# An antibody Fv against a Weaselvirus minor tail protein

Our target is a minor tail protein, or possibly one domain of it, from an unclassified Weaselvirus: MSNLLDELAALAEEAKKVSEAEEGVAWDLERVGGYHSAYADSFSDTILALTLWQVPVASLVAVYSSPENESKIDQFLDESEDYTISYTDGYKAGIQAVLKVLKEKA

We start from this antibody Fv, numbered sequentially along each chain: VH: EVQLQQSGAELVRPGASVKLSCKASGYHIPAYLTHWVKQTPVHGLEWIGAIFILFGYEVYNQKFKGKATLTADISSTTAYMELRSLTSEDSAVYFCISEHLRRGIDYWGQGTTLTVSS VL: DIVMTQSPSSLAVSAGEKVTLSCKSSQSLLLSFNKKNSLAWYQQKPGLSPTLLIYWASTRASGVPDRFTGSGSGTDFTLTITSVQAEDLAVYYCKQSKDGVTFGGGTKLEIK

Modelled complex:
């Protein structure tokens, strides 16, 4: 668990640095971010699910592996005028990167 | 700003089941978490459980496992709670709550009054 | 299970007075990964739904007047209202969300 959380946190921090360098300072969570911001958000959401809500790793692996999950992400974000195609793509890419880490370190 | 509209008051007999709804409107944020809470004068506010709408995962208070079932429909942005085998102990006001996972802010629906009368 | 204990259970004060409401948890609410306390305060006016006042123990929600201040950490938390107004008549709840969700029993504030 702690090695998993450490790796997720390190990757989230790296994605935040890339977002700041390429998309500007994404300091305020209320604004719509871009690709790299979304990538980092997906890691942060996973860390919170694991730590705050104690969601089992196996449950996250099952959901993130599901072909239906990408459709749910598209549907959820496309119904919001606050999110761009770049944000949607970044969030999905982040979920797949998170999934890879979950399978390796779990 | 997120707004939650809950279904109307219910009057039911013991032994029945009821399905309450909670429709969200306003802008949406990924990893949305919807909670359900029971309020009675005797027990105050009791957390029933939560559903991660984007992840389709449910967490339940142990006290309410077997009593409550949480589901959601992403396309209509509506969360549901089904309560089974109703007794007078289930009479309460039930709230749905939408929480932004990363920010920790939340919004409450207006509440649904359930009366179970024998 | 984390037990939340609020005190006092009720109080009545004159408009303009300062009040302090206590919330104590049976376990620390400090989250190690972000160093924040998973504690929130809610206001429930008669006949209405609760509304969020304070989250992360001390962060004021949008639109909440400056007279509401959250403080404390670990197991001891305080909501302070520095100049109580007539519209502050409500029950105030604290809530932990570190391990499941548990609400305090509430503090009823009356203005006289």
């Amino acid at each position: 668990m702690s090695n998993l959380l450490d790796e997720l946190a390190a990757l989230a921090e790296e994605a935040k640095k890339v977002s700041e360098a390429e998309e500007g300072v994404a300091w305020d969570l209320e604004r719509v971010g871009g690709y790299h911001s979304a990538y980092a958000d997906s890691f942060s959401d996973t860390i919170l699910a694991l730590t705050l809500w104690q969601v089992p790793v196996a449950s996250l692996v099952a959901v993130y592996s599901s072909p239906e999950n990408e459709s749910k992400i598209d549907q959820f974000l496309d119904e919001s005028e606050d999110y761009t195609i770049s944000y949607t793509d970044g969030y999905k890419a982040g979920i797949q990167a998170v999934l890879k880490v979950l399978k390796e370190k779990a | 700003e997120v707004q939650l509209q809950q279904s109307g008051a219910e009057l039911v007999r013991p032994g029945a089941s009821v399905k309450l709804s909670c429709k969200a409107s306003g802008y949406h944020i990924p990893a949305y978490l919807t909670h359900w809470v029971k309020q009675t004068p005797v027990h105050g506010l009791e957390w029933i459980g939560a559903i991660f709408i984007l992840f389709g995962y449910e967490v339940y208070n142990q006290k309410f496992k077997g009593k409550a079932t949480l589901t959601a429909d992403i396309s209509s942005t509506t969360a549901y709670m089904e309560l089974r085998s109703l007794t007078s102990e289930d009479s309460a006001v039930y709230f749905c709550i939408s929480e932004h996972l990363r920010r920790g802010i939340d919004y409450w629906g207006q509440g649904t009054t359930l009366t179970v009368s024998s | 299970d984390i037990v939340m204990t609020q005190s006092p259970s009720s109080l009545a004060v004159s408009a303009g007075e300062k009040v302090t409401l206590s919330c104590k948890s049976s376990q620390s609410l400090l989250l190690s990964f972000n160093k924040k306390n998973s504690l929130a305060w809610y206001q429930q006016k008669p006949g209405l739904s609760p509304t969020l006042l304070i989250y992360w123990a001390s962060t004021r929600a949008s639109g909440v007047p400056d007279r509401f201040t959250g403080s404390g950490s670990g197991t001891d938390f305080t909501l302070t209202i520095t100049s109580v107004q007539a519209e502050d008549l409500a029950v105030y709840y604290c809530k932990q969300s570190k391990d499941g969700v548990t609400f305090g029993g509430g503090t009823k504030l009356e203005i006289k």

The site is mostly helical. On the target, Leu48, Thr51 and Leu52 lead up to Trp53, which the heavy and light chains surround. Heavy CDR-H1 and CDR-H2 cover a hydrophobic patch around target Ile73, Phe76 and Tyr91, while heavy Arg102 forms salt bridges with target Asp41 and Asp45.

All the structures and outcomes here come from prediction, with no assay behind them. We compare each variant with the parent, the best design up to that point.

## The heavy-chain loops

We begin with heavy F52V + F55L, and predicted affinity decreases sharply. In the parent, heavy Phe52 rests against target Trp53 and Val55, and heavy Phe55 against target Tyr64. Smaller aliphatic side chains may leave these surfaces poorly filled, but the variant has no reliable pose to inspect. The parent stays.

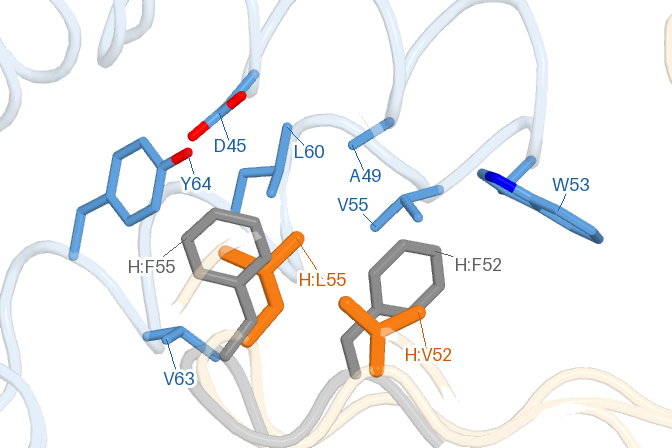
Heavy F52V + F55L near target Trp53, Val55 and Tyr64, with old side chains in gray, new ones in orange and target residues in blue. Only one of the repeated predictions is pictured each time, with dashes for its possible hydrogen bonds; the text counts only contacts that most of the models share.

With heavy H28L + Y57W + L101F, computed binding goes far down. Originally, heavy His28 makes a backbone hydrogen bond to target Tyr83, heavy Tyr57 covers target Val55, Pro56 and Ser59, and heavy Leu101 meets target Asp45 and Leu48. The larger rings could crowd the interface, though the pose is too uncertain to tell.

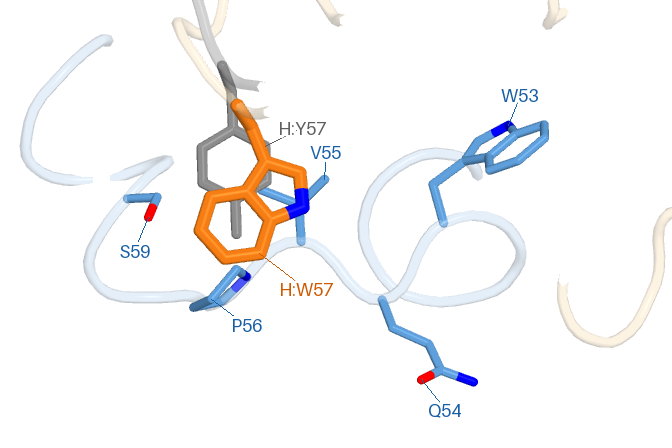
Heavy Y57W beside target Val55, Pro56 and Ser59.

Heavy H28V, on its own, is expected to reduce affinity. The valine touches target Phe76, but the backbone bond to target Tyr83 disappears, and heavy Pro30 leaves target Tyr83 and Tyr87. Perhaps a branched side chain here shifts the loop. We keep the histidine.

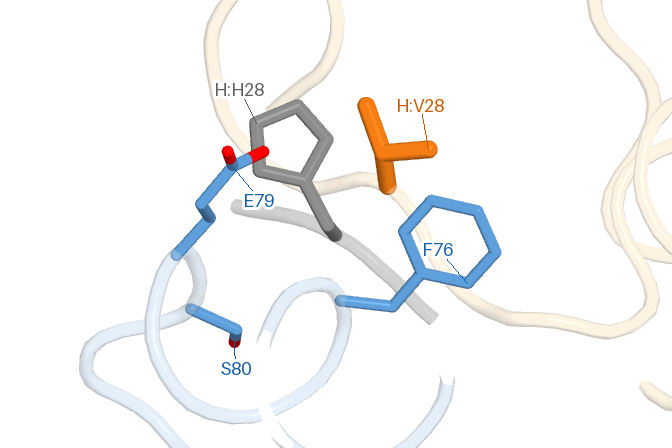
Heavy H28V with target Phe76, Glu79 and Ser80.

## The light chain along target Thr51 and Leu52

For light L31H + K98L, predicted affinity increases. Light Leu31 lay against target Leu52; the histidine instead sits on target Thr51 and hydrogen-bonds to its backbone. Light residue 98 only grazes the target, as lysine or leucine. Meanwhile, light Phe33 trades target Leu48 for Leu5.

The new hydrogen bond could contribute, as could removing a charge beside a leucine, but we cannot separate them. This becomes the parent.

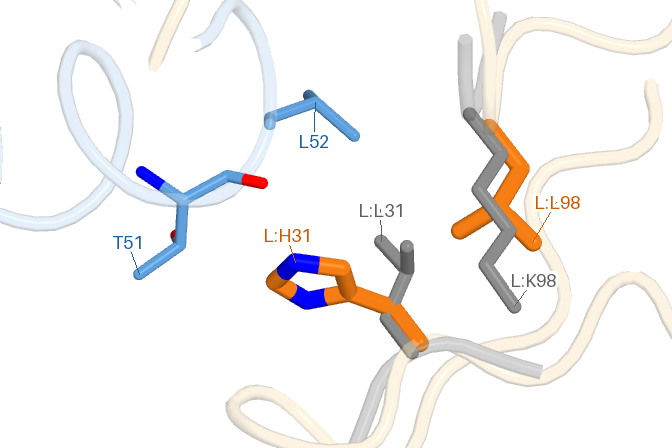
Light L31H + K98L with target Thr51 and Leu52.

The combination of heavy I29T + H35Y and light F33L is predicted to be harmful. Heavy residue 29 loses its backbone bond to target Tyr83, and heavy residue 35 no longer holds target Trp53. Light Phe33 spanned target Leu5, Ala9, Ile47 and Thr51, whereas leucine reaches only Leu5. Any of these losses might matter, and the parent is unchanged.

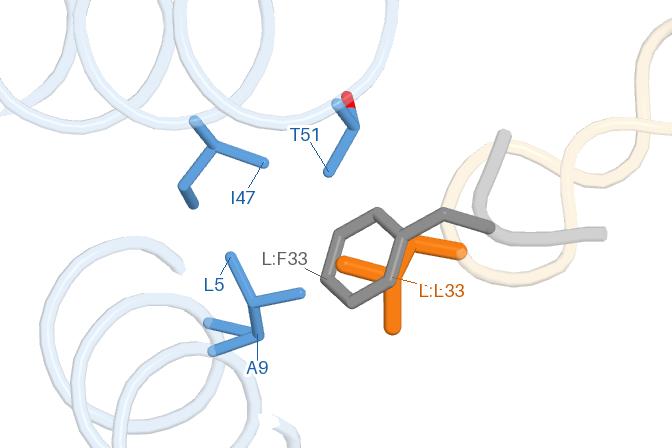
Light F33L facing target Leu5, Ala9, Ile47 and Thr51.

## Around target Trp53

Heavy F52M is expected to enhance affinity. Methionine keeps the phenylalanine's contacts with target Trp53 and Val55 and gives up target Ala49. Heavy Phe55 now reaches target Asp45, and heavy Ile74 reaches target Gln75, although heavy Ile29 loses its bond to target Tyr83.

A long, flexible hydrophobic side chain may fit beside the tryptophan more easily than a rigid ring. We carry Met52 forward.

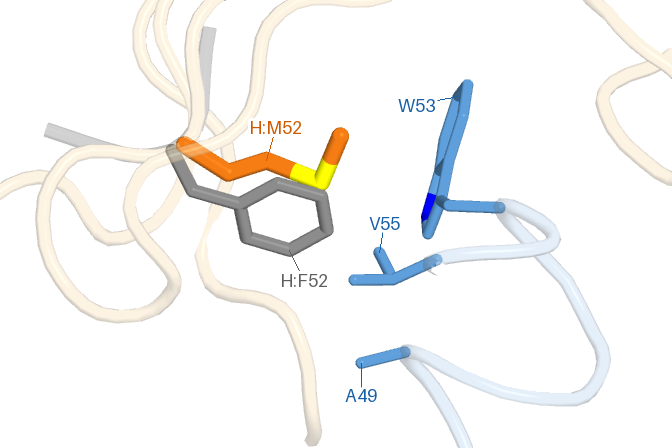
Heavy F52M next to target Ala49, Trp53 and Val55.

At the base of CDR-H3, heavy E99N brings a large decrease in predicted affinity. Both side chains merely brush target Trp53. Heavy Ile53 loses target Phe76, but other contacts form, so the contacts do not explain a drop this size. The glutamate may support the loop's shape, and it stays.

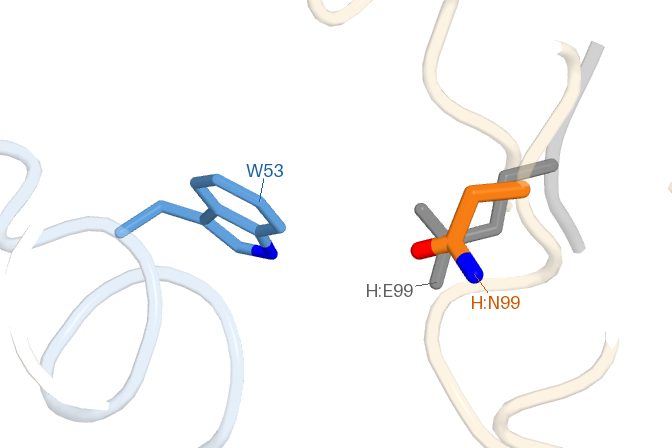
Heavy E99N near target Trp53.

## CDR-H1 and its light-chain counterpart

Computed binding goes up with heavy I29G and light N34D + S38Y. The clearest change is at light 38, where serine hardly reached target Leu52 and tyrosine now lies against it. Heavy Gly29 skims target Phe76, Leu77 and Tyr83, and light residue 34 remains at the edge of target Leu48.

Covering an exposed leucine with a ring is a plausible benefit, though no substitution is isolated. All three enter the parent.

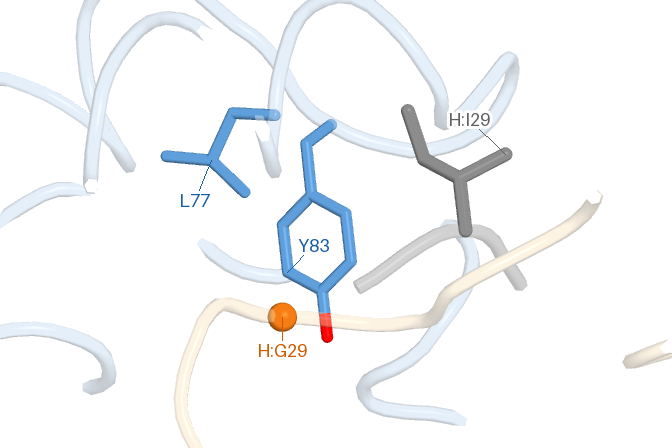
Heavy I29G near target Leu77 and Tyr83, with the old binder laid onto the new pose.

Heavy T34I is predicted to be harmless. Neither side chain makes lasting contact with the target. Elsewhere, heavy His28 gains a hydrogen bond to target Asp82, and heavy Ile53 loses target Lys72. With no gain overall, we keep threonine.

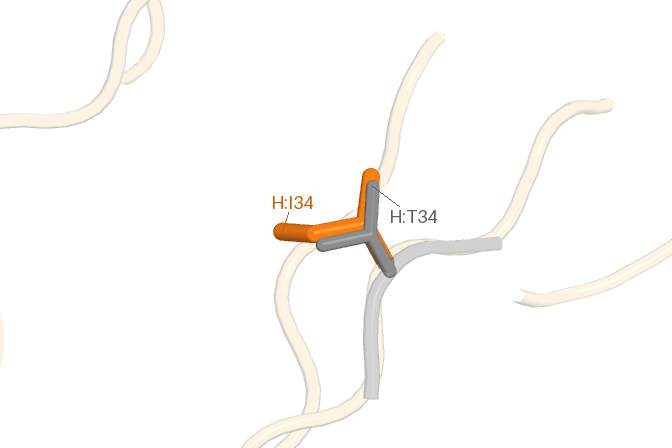
Heavy T34I, with no target residue close enough to be drawn.

Heavy H28S + G29S with light H31F leaves predicted affinity about level. Heavy Ser28 makes a backbone bond to target Tyr83, while heavy Ser29 stays peripheral. Light Phe31 gives up the hydrogen bond to target Thr51 but covers both Thr51 and Leu52. Gains and losses may cancel, and the parent stands.

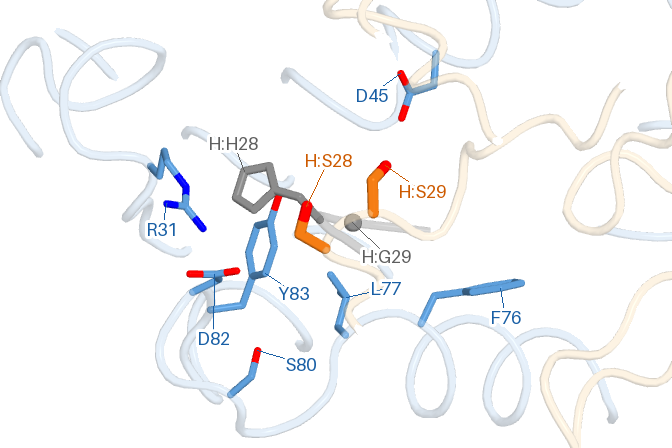
Heavy H28S + G29S near target Phe76, Leu77 and Tyr83.

For heavy H28S + P30I, computed binding hardly moves. This time heavy Ser28 only brushes target Tyr83. Heavy Ile30 keeps the proline's contacts with target Phe76 and Tyr91 and adds Ile73 and Leu77. The patch seems to accommodate a larger hydrophobic residue without rewarding it.

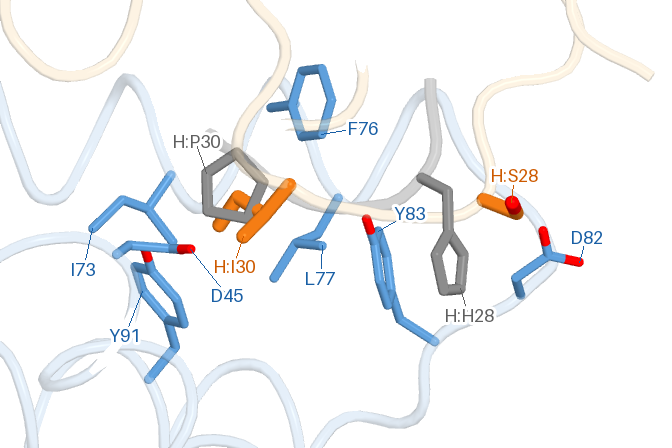
Heavy H28S + P30I with target Ile73, Phe76, Leu77, Tyr83 and Tyr91.

Heavy G26D + A31S is also predicted to be neutral. Heavy residue 26 remains on the fringe of target Glu79. Where heavy Ala31 simply touched target Asp45, serine hydrogen-bonds to it. That bond may only repay the cost of displacing water from two polar groups.

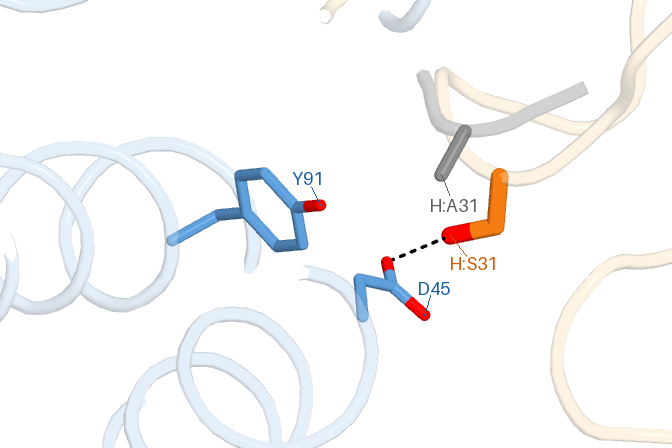
Heavy A31S with target Asp45 and Tyr91.

Predicted affinity holds steady with heavy G29E + P30V. The glutamate brings a like charge close to target Asp41, where glycine had none. The valine retains target Phe76 and Tyr91 and adds Leu77. Either the repulsion is mild or the packing offsets it. We still keep Gly29 and Pro30 in the heavy chain.

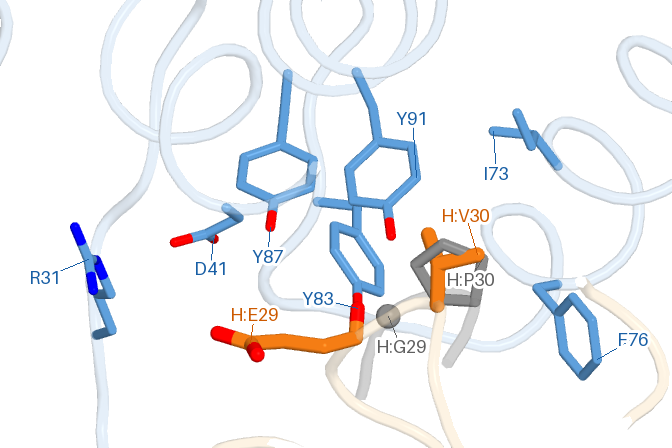
Heavy G29E + P30V near target Asp41, Phe76 and Tyr91.

## CDR-H2 and the flanking light-chain contacts

Heavy H28S + L54Y with light H31F is expected to leave affinity much the same. Heavy Leu54 touched target Ile73 and Tyr91. Tyrosine leaves Tyr91, spreads across target Val63, Tyr64, Lys72, Ile73 and Phe76, and hydrogen-bonds to target Asn69. Heavy Ser28 again bonds to target Tyr83, and light Phe31 again trades a hydrogen bond for target Leu52.

However, heavy Ile53 loses target Lys72 and heavy Phe55 loses target Asp45, so the wider footprint may come at its neighbors' expense. The parent stays.

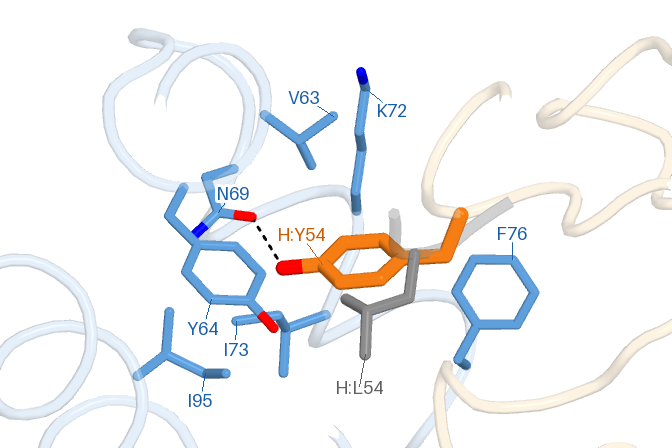
Heavy L54Y among target Val63, Tyr64, Asn69, Lys72, Ile73 and Phe76.

Heavy F55L + L101P with light Y38L is predicted to be very harmful. Heavy Leu55 keeps target Asp45 and Tyr64 but misses Ala49 and Leu60, which the ring reached. Heavy Pro101 keeps target Leu48 but loses Asp45, and may constrain CDR-H3. Light Leu38 still touches target Leu52.

Heavy Met52 also comes away from target Trp53 and Val55, suggesting a broader loosening. Both variants containing F55L fare badly in the predictions, although neither tests it alone.

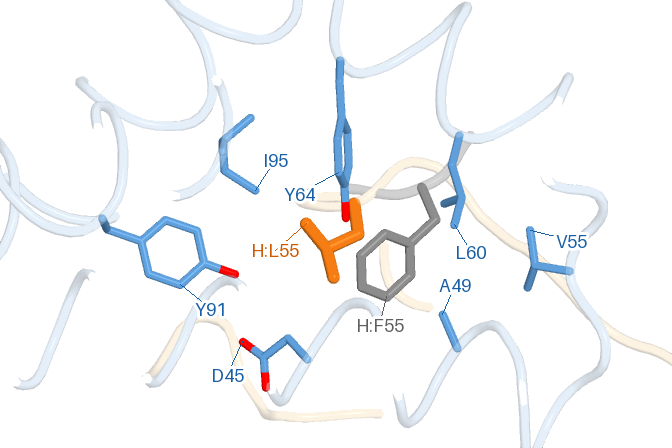
Heavy F55L facing target Asp45, Ala49, Leu60 and Tyr64.

Computed binding goes down for heavy G29I with light D34Y. Heavy Ile29 regains the backbone bond to target Tyr83, and light Tyr34 covers target Ile47 and Leu48, which the aspartate scarcely approached. Heavy Ile53 loses target Lys72, but that also happens in neutral variants. The contacts leave this decrease unexplained.

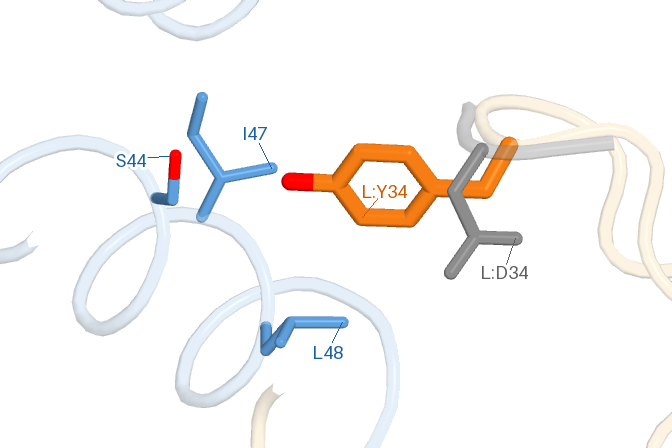
Light D34Y beside target Ser44, Ile47 and Leu48.

Heavy Y57D with light Y38L is expected to reduce affinity. Heavy Tyr57 covered target Val55 and Pro56; aspartate keeps only Val55 and places a charge against a nonpolar surface. Light Leu38 still meets target Leu52, though with a smaller side chain. Either substitution could be responsible, and both tyrosines stay.

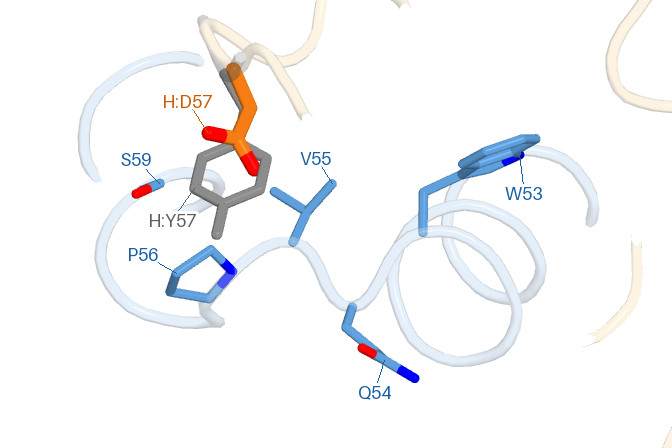
Heavy Y57D near target Val55, Pro56 and Ser59.

With heavy L33I + L54Y + R103Y, predicted affinity is essentially unchanged. Heavy Ile33 preserves the contact with target Trp53. Heavy Tyr54 again takes its broad footprint and bonds to target Asn69, while heavy Ile53 and Phe55 lose the same contacts as before. Heavy Arg103 only grazed target Leu29, and tyrosine makes no lasting contact, so there was probably little to lose.

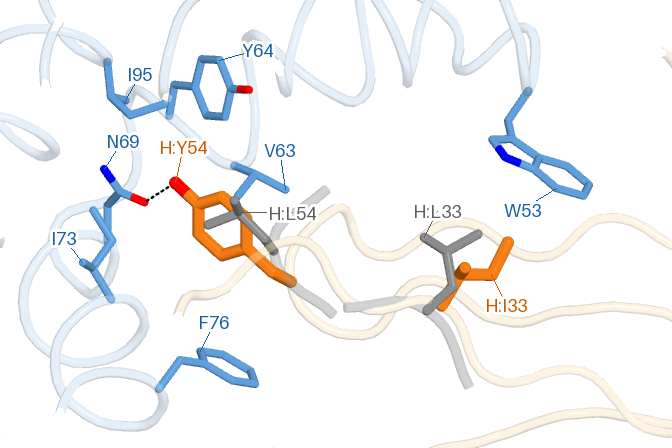
Heavy L33I + L54Y with target Trp53, Tyr64, Asn69, Ile73 and Phe76.

## The assembled interface

The best design carries heavy I29G + F52M and light L31H + N34D + S38Y + K98L. Its predicted affinity is far above that of the starting Fv, and its interface is modelled with confidence.

Here is its sequence: VH: EVQLQQSGAELVRPGASVKLSCKASGYHGPAYLTHWVKQTPVHGLEWIGAIMILFGYEVYNQKFKGKATLTADISSTTAYMELRSLTSEDSAVYFCISEHLRRGIDYWGQGTTLTVSS VL: DIVMTQSPSSLAVSAGEKVTLSCKSSQSLLHSFDKKNYLAWYQQKPGLSPTLLIYWASTRASGVPDRFTGSGSGTDFTLTITSVQAEDLAVYYCKQSLDGVTFGGGTKLEIK

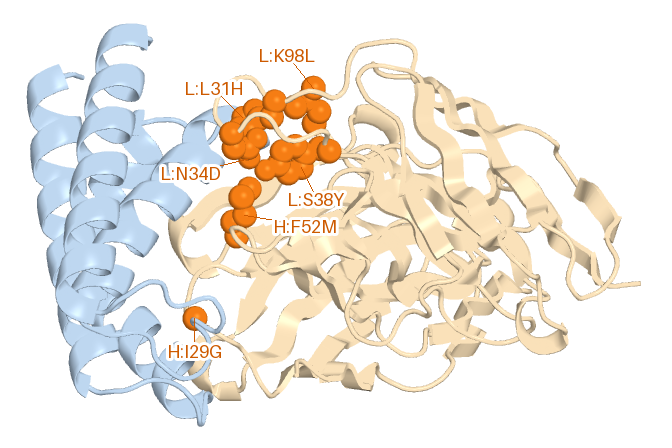
The final complex, with the target in pale blue, the binder in pale orange and the side chains that differ from the start as orange spheres.

So what does this target want? The predictions favor a largely hydrophobic enclosure for target Trp53, built from heavy Leu33, His35, Trp47, Met52 and Val59. Methionine at heavy 52 is the only improvement traced to a single substitution. Nearby, they favor keeping aromatic rings at heavy 55, reaching target Ala49, Leu60 and Tyr64, and at heavy 57, over target Val55 and Pro56.

The patch around target Phe76 and Tyr91 is held by heavy Tyr27, Pro30, Ile53, Leu54 and Ile74. It appears to tolerate proline, valine or isoleucine at heavy 30, and leucine or tyrosine at heavy 54. In CDR-H3, heavy Leu101 covers target Leu48, and heavy Arg102, never varied, supplies a positive charge to target Asp41 and Asp45.

On the light chain, the favored design has rings along the target helix from Ile47 to Leu52: histidine at 31, with phenylalanine apparently tolerated, phenylalanine at 33 and tyrosine at 38.

The predictions argue against asparagine in place of heavy Glu99 and valine at heavy 28. From combined substitutions, they also caution against shrinking the interface aromatics to short aliphatic or charged side chains, and against proline or phenylalanine at heavy 101. Finally, they give little reason to add contacts for their own sake: several variants gain packing or hydrogen bonds with no rise in computed binding.